A tryptophan on a β-strand is the landmark of this site on a DUF5625 domain-containing protein from Pseudomonas. Around it lie further strands, helical residues and loops, which together face a 65-residue minibinder.

Target sequence: MKGFPFTLCVLCITPCGGAVKAADAAPLSLKTSGAVAGLSVRIAQGDSYSVRIDYYYPPADLAARKTLWEGAGGVQDNGAPFNVNLRIYDVDDAVVIQDRRISHPTLSSWGDGVLHAELSEVHLPRGRYQITVERRGSAGAIADYRAGVSLVKSW

Starting binder: DIDIFDFAYDALQLFFGVDFDRKDFEAELTADGRLKVTAGDLRLRFTPEEYADLKREYARLKAAQ

All structures and effects here come from computational prediction and assessment of the interface, not from experiment.

In the starting model, binder residues Leu12, Phe15, Phe16, Leu44, Phe46 and Leu54 gather around that tryptophan, target Trp110, while the binder's third strand forms a backbone hydrogen bond with target Ser108. Every mutation below is in the binder. Each variant is built from and compared with the reference, the best design up to that point, initially the starting binder.

## Variant 1: Leu44→Phe

Leu44, on the third strand, rests against target Ser108 and Trp110. Is Leu44→Phe harmful or helpful?

Result: Neither, apparently; predicted binding is about the same, and the reference stays. The ring keeps both contacts and reaches target Trp69 and Leu107, but binder Leu42 loses Trp69. The larger side chain may simply redistribute the packing.

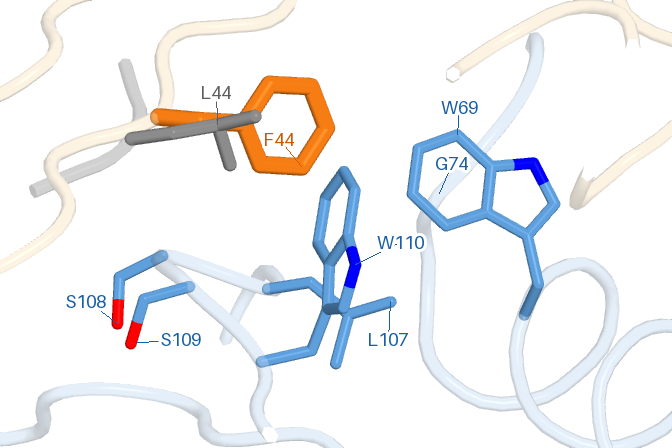
Leu44→Phe near target Trp69, Leu107, Ser108 and Trp110, with the old side chain gray, the new one orange and target residues blue. Here and below, any dashes link polar atoms that lie close in one sampled model; the discussion ignores those that don't recur across predictions.

## Variant 2: Leu61→Gln

Leu61, in the second helix, only grazes target Leu62. Does Leu61→Gln reduce how well the binder holds onto the target?

Result: No, the modelled hold is essentially unaffected, and the reference stays. Glutamine settles against target Leu62, while binder Val18 loses target Val75. This peripheral position seems to tolerate a flexible polar side chain.

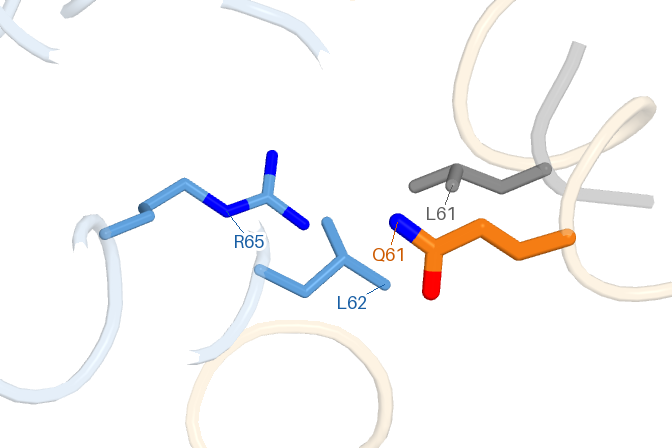
Leu61→Gln beside target Leu62 and Arg65.

## Variant 3: Ala11→Tyr

Ala11, in the first helix, has no consistent contact with the target. Does Ala11→Tyr impair binding?

Result: No, it improves predicted binding, and this variant becomes the reference. Tyrosine both lies against target Trp110 and hydrogen-bonds to it. A ring bearing a hydroxyl probably suits tryptophan, which offers a broad nonpolar face along with a polar group, and alanine is too short to reach either.

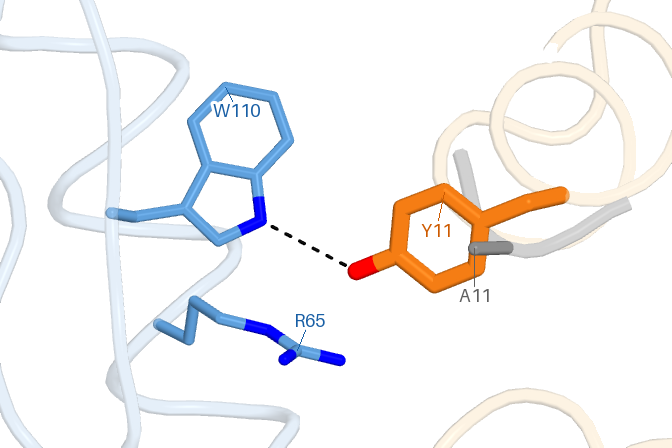
Ala11→Tyr with target Arg65 and Trp110.

## Variant 4: Arg43→Thr/Glu50→Tyr

Arg43, on the third strand, brushes target Ser108. Glu50, in the second helix, hydrogen-bonds to target Ser109 and His116 and touches Trp110. Is Arg43→Thr/Glu50→Tyr harmful or helpful?

Result: Very harmful, apparently: the prediction no longer places the binder reliably, and the pair is dropped. Losing the glutamate's hydrogen bonds is a plausible cause, but this variant cannot separate the two mutations.

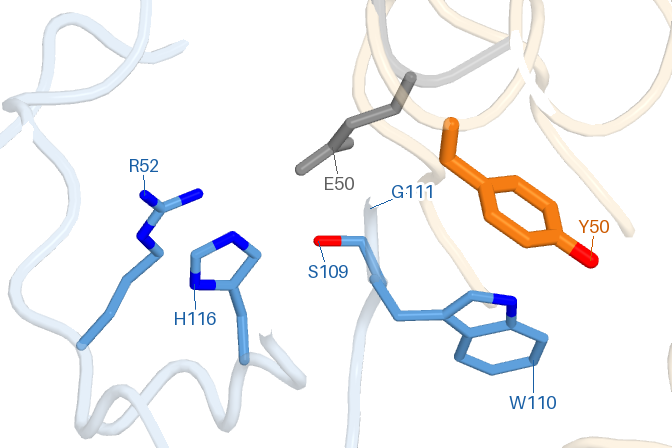
Glu50→Tyr, laid onto the reference pose, with target Arg52, Ser109, Trp110 and His116.

## Variant 5: Asp41→Pro

Asp41, in the loop before the third strand, makes no lasting target contact. Does Asp41→Pro loosen the binder's hold?

Result: No, the computed hold becomes firmer, and Pro41 joins Tyr11 in the reference. Proline only skims target Asp77, too little to explain the gain. It may stiffen the loop, or help by removing a negative charge near that aspartate.

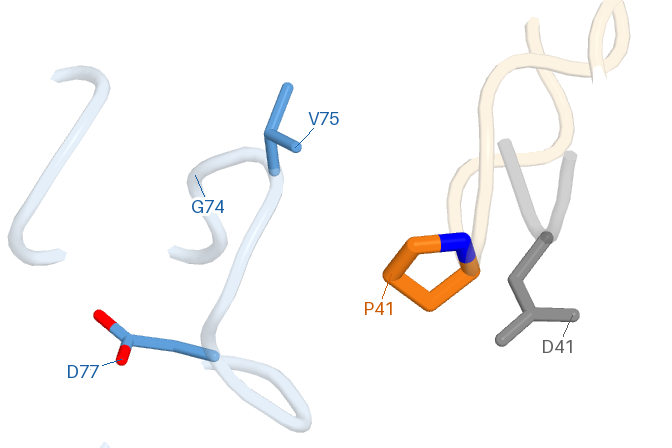
Asp41→Pro near target Gly74, Val75 and Asp77.

## Variant 6: Phe46→Glu

Phe46, on the third strand, lies against target Ser109 and Trp110. Does Phe46→Glu impair binding?

Result: Yes, predicted binding is severely impaired, with no dependable pose, so Phe46 stays. The mutation probably puts a charge into the nonpolar cluster around target Trp110, where shedding its water would be costly.

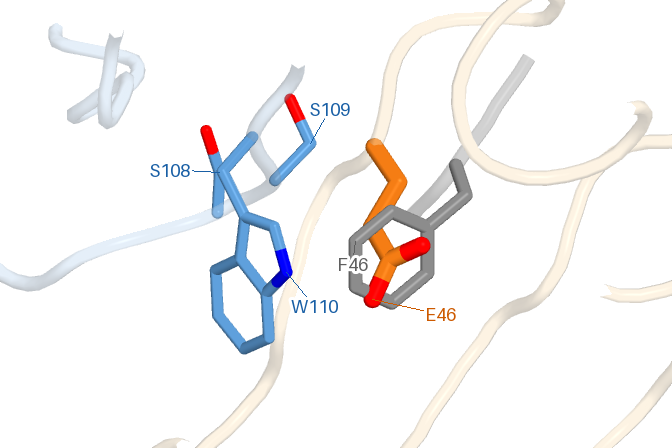
Phe46→Glu, laid onto the reference pose, with target Ser108, Ser109 and Trp110.

## Variant 7: Leu42→Glu

Leu42, on the third strand, now makes only glancing contact with target Trp69 and Gly73. Is Leu42→Glu harmful or helpful?

Result: Very harmful, apparently; the model finds no trustworthy arrangement, and the reference stays. Target Asp77 and the backbone carbonyls of its loop are nearby and may repel a carboxylate.

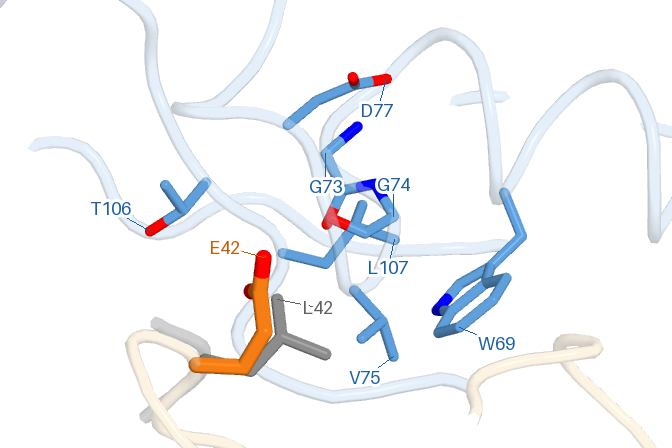
Leu42→Glu, laid onto the reference pose, with target Trp69, Val75, Asp77 and Thr106.

## Variant 8: Phe15→Trp/Phe16→Asp

In the loop after the first helix, Phe15 touches target Arg65 and Trp110, and Phe16 touches target Trp69 and Trp110. Does Phe15→Trp/Phe16→Asp reduce the binder's hold?

Result: Yes, the predicted hold is reduced, and neither mutation is kept. The binder shifts, neither new residue finds a steady partner, and binder Tyr11 stops resting against target Trp110. Bulk at 15, negative charge at 16, or both may unsettle the aromatic cluster.

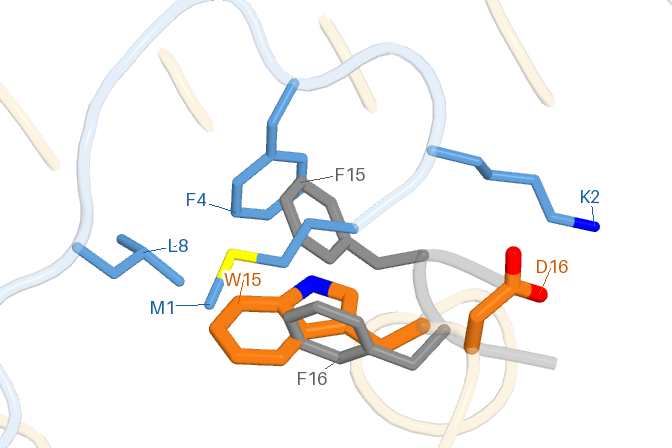
Phe15→Trp/Phe16→Asp, with the old binder laid onto the new pose, near target Met1, Lys2, Phe4 and Leu8.

## Variant 9: Phe16→Lys/Leu42→Arg

Phe16 sits against target Trp69 and Trp110, while Leu42 lightly touches target Trp69 and Gly73. Does Phe16→Lys/Leu42→Arg impair binding?

Result: No, it greatly improves predicted binding, and both mutations enter the reference. The pose shifts. Lys16 makes a backbone hydrogen bond with target Trp69 and lies along Glu70. Arg42 hydrogen-bonds to the backbone of target Val75 and Asp77 and contacts Val75 and Thr106. Binder Asp53 gains target Gly111 and Asp112, although binder Phe15 leaves Trp110 and binder Glu50 loses Ser109. Long, positive side chains plausibly suit this acidic, carbonyl-lined region, but the credit belongs to the pair.

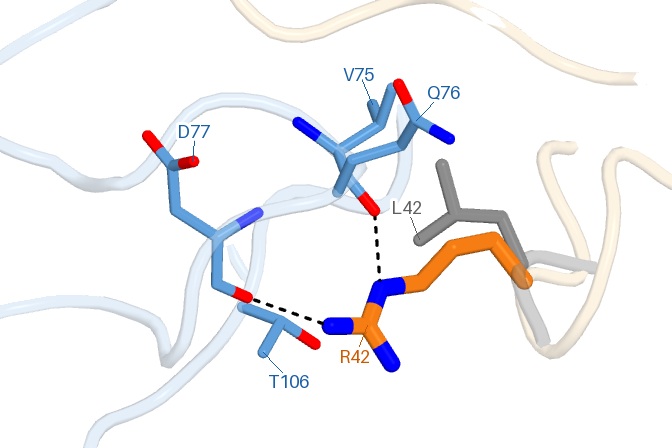
Leu42→Arg, with the old binder laid onto the new pose, beside target Val75, Gln76, Asp77 and Thr106.

## Variant 10: Arg42→Ile

Arg42 bonds to the backbone of target Val75 and Asp77 and also touches Thr106. Is Arg42→Ile harmful or helpful?

Result: Very harmful, apparently; predicted binding falls sharply, so Arg42 stays. Isoleucine contacts target Val75 and Gln76, but its side chain cannot hydrogen-bond. Taken with the leucine and glutamate results, this suggests that the loop prefers a long, positively charged donor.

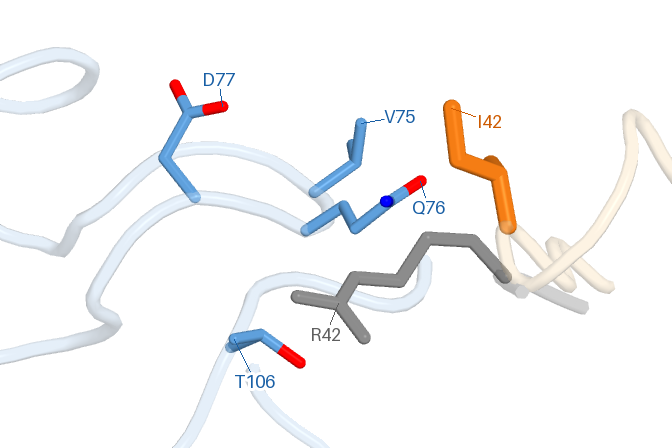
Arg42→Ile beside target Val75, Gln76, Asp77 and Thr106.

## Variant 11: Glu50→Arg

Glu50 now leans on target Trp110 and hydrogen-bonds to His116. Does Glu50→Arg weaken the binder's hold?

Result: Yes, the modelled hold is much weaker, and the mutation is dropped. The binder adopts a different pose in which Arg50 has no regular partner. Reversing the charge probably breaks the His116 bond and invites repulsion from nearby target Arg52.

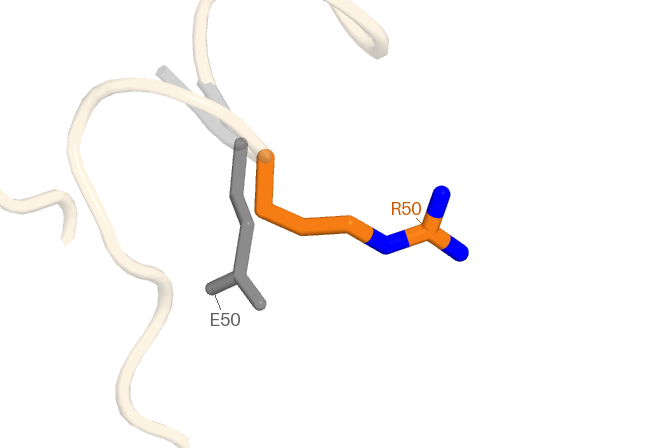
Glu50→Arg, with the old binder laid onto the new pose and no target residue near enough to draw.

## Variant 12: Leu44→Gln/Arg60→Leu

Leu44 nestles among target Val75, Ser108 and Trp110. Arg60, in the second helix, touches target Ala60 and Leu62. Does Leu44→Gln/Arg60→Leu impair binding?

Result: Yes, predicted binding is badly impaired and the binder's placement becomes uncertain, so the reference stays. A polar amide in the largely nonpolar surroundings of position 44 is a likely culprit, though the change at 60 may contribute.

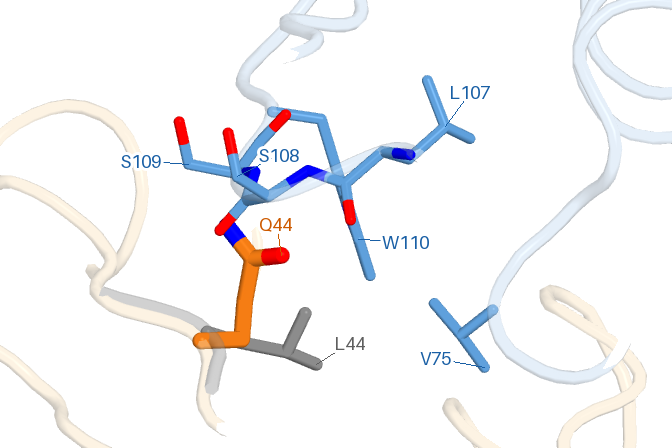
Leu44→Gln, laid onto the reference pose, with target Val75, Leu107, Ser108 and Trp110.

## Variant 13: Phe20→Gly

Phe20, in a binder loop, covers target Val75 and Gln76. Is Phe20→Gly harmful or helpful?

Result: Very harmful, apparently; the computed interface is far poorer, and Phe20 stays. Glycine keeps neither contact, and binder Glu57 no longer lies against target Arg65. Removing the ring probably uncovers Val75 and also makes the binder's loop floppier.

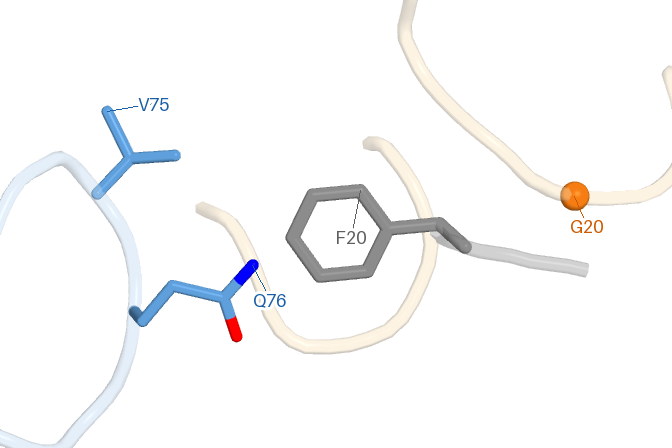
Phe20→Gly opposite target Val75 and Gln76.

## Variant 14: Glu57→Asp

Glu57, in the second helix, lies along target Arg65 and forms a salt bridge with it. Does Glu57→Asp reduce the binder's hold?

Result: No, the predicted hold is about the same, and the reference keeps Glu57. The shorter aspartate preserves the salt bridge, while nearby packing rearranges. Charge seems to matter more here than length.

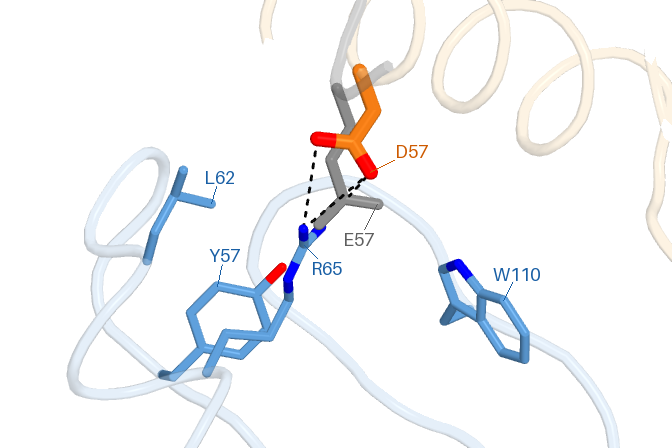
Glu57→Asp with target Tyr57, Leu62, Arg65 and Trp110.

## Variant 15: Leu61→Phe

In the current reference, Leu61 rests against target Leu62. Does Leu61→Phe impair binding?

Result: Yes, predicted binding is impaired, so Leu61 stays. Phenylalanine fails to maintain the contact. Since glutamine was tolerated in the starting design, the difficulty is probably the rigid, bulky ring's fit.

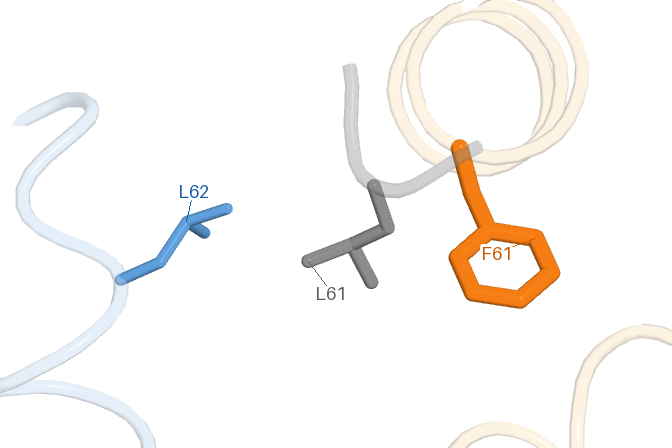
Leu61→Phe near target Leu62.

## Variant 16: Arg45→Thr

Arg45, on the third strand, pairs backbone to backbone with target Ser108, forms a salt bridge with Glu121 and hydrogen-bonds to the backbone of Trp155. Is Arg45→Thr harmful or helpful?

Result: Very harmful, apparently: no credible complex is predicted, and Arg45 stays. Threonine suits strands and could keep the backbone pairing, so the loss probably reflects the arginine's missing reach and charge.

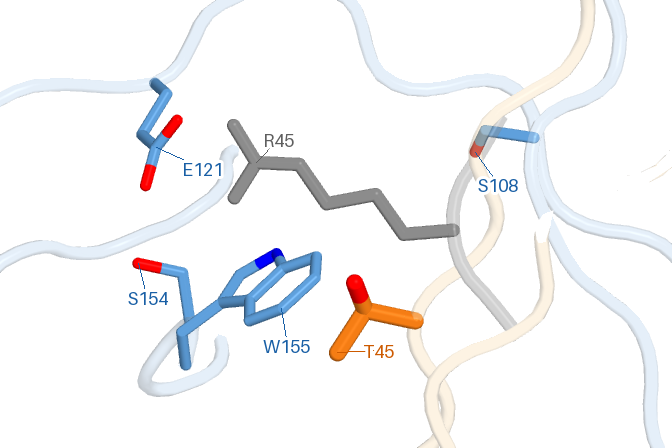
Arg45→Thr, laid onto the reference pose, with target Ser108, Glu121, Ser154 and Trp155.

## Variant 17: Arg43→Ile

Arg43 has only a faint contact with target Ser108. Does Arg43→Ile loosen the binder's hold?

Result: Yes, the computed hold is greatly reduced, and the mutation is dropped. Isoleucine brushes Ser108 just as arginine does, so the local contact does not explain the result. Elsewhere, binder Arg45 loses its bond to target Trp155 and binder Glu57 its packing with target Arg65, hinting at an indirect effect.

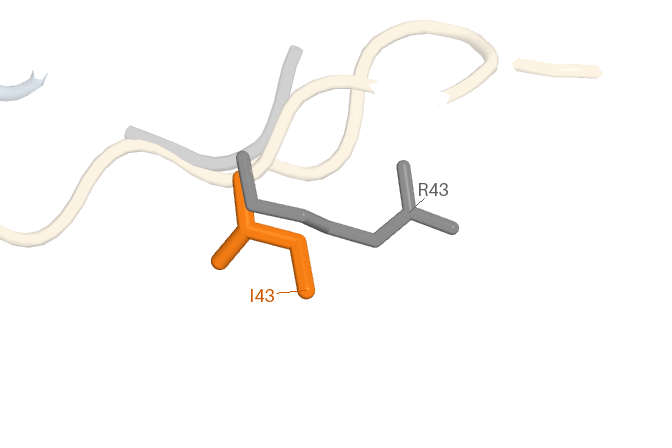
Arg43→Ile, with no target residue near enough to draw.

## Variant 18: Glu50→Asn

Glu50 touches target Trp110 and hydrogen-bonds to His116. Does Glu50→Asn impair binding?

Result: Yes, predicted binding is severely impaired, without a reliable pose, and Glu50 stays. Asparagine can hydrogen-bond but is shorter and neutral. Together with the arginine variant and the tyrosine-containing pair, this suggests a need for glutamate's charge, its reach, or both.

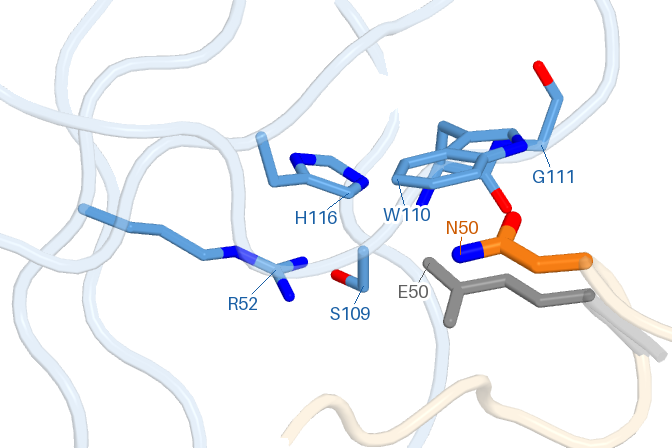
Glu50→Asn, laid onto the reference pose, with target Arg52, Ser109, Trp110 and His116.

## Variant 19: Lys16→Phe/Leu44→Phe

Lys16 makes a backbone hydrogen bond with target Trp69 and touches Glu70. Leu44 contacts target Val75, Ser108 and Trp110. Is Lys16→Phe/Leu44→Phe harmful or helpful?

Result: Very harmful, apparently; predicted binding drops steeply, and the reference stays. Phe16 meets target Trp69, Val75 and Trp110 but lacks the hydrogen bond and the Glu70 contact, while Phe44 exchanges target Val75 for Leu107. Leu44→Phe alone was neutral, which points toward the loss of Lys16. That comparison used an earlier pose, however, and the two rings may also crowd each other.

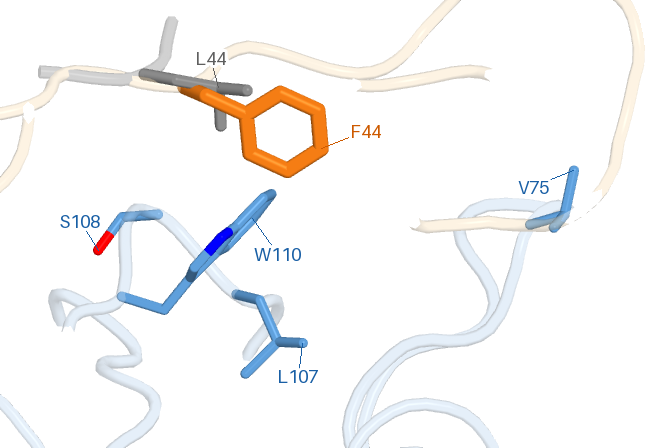
Leu44→Phe with target Val75, Leu107, Ser108 and Trp110.

## The resulting design

The best design overall is variant 9, which carries Ala11→Tyr/Phe16→Lys/Asp41→Pro/Leu42→Arg. Its interface is modelled with confidence, and it is predicted to bind far better than the starting design.

Final binder: DIDIFDFAYDYLQLFKGVDFDRKDFEAELTADGRLKVTAGPRRLRFTPEEYADLKREYARLKAAQ

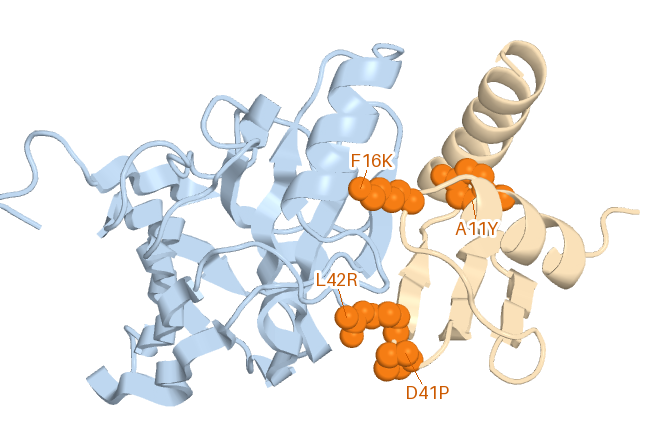
The whole final complex, with the target pale blue, the binder pale orange and side chains that differ from the start as orange spheres.

## What this target wants

The predictions favor a largely nonpolar cradle for target Trp110, built from binder Tyr11, Leu12, Leu44, Phe46 and Leu54, with the tyrosine adding a hydrogen bond. Beside it, they favor glutamate at binder position 50 facing target His116, and arginine at 45, whose backbone pairs with target Ser108 while its side chain reaches Glu121 and Trp155.

At the target loop from Val75 to Asp77, the models prefer arginine at binder position 42 to bond with the backbone, phenylalanine at 20 to cover Val75, and proline over aspartate at 41. Lysine at 16, near target Trp69 and Glu70, is favored in company with Arg42. Either acidic residue at binder position 57 serves target Arg65.

The predictions argue against negative charge at binder positions 42 and 46, a short neutral or a positive residue at 50, a stripped-down side chain at 20 or 45, and a bulky ring at 61. A polar residue at 44 is suspect, though tested only in a pair. They also favor keeping Arg43 despite its faint contact, and they give no reward for merely adding aromatic bulk where polar contacts already fit.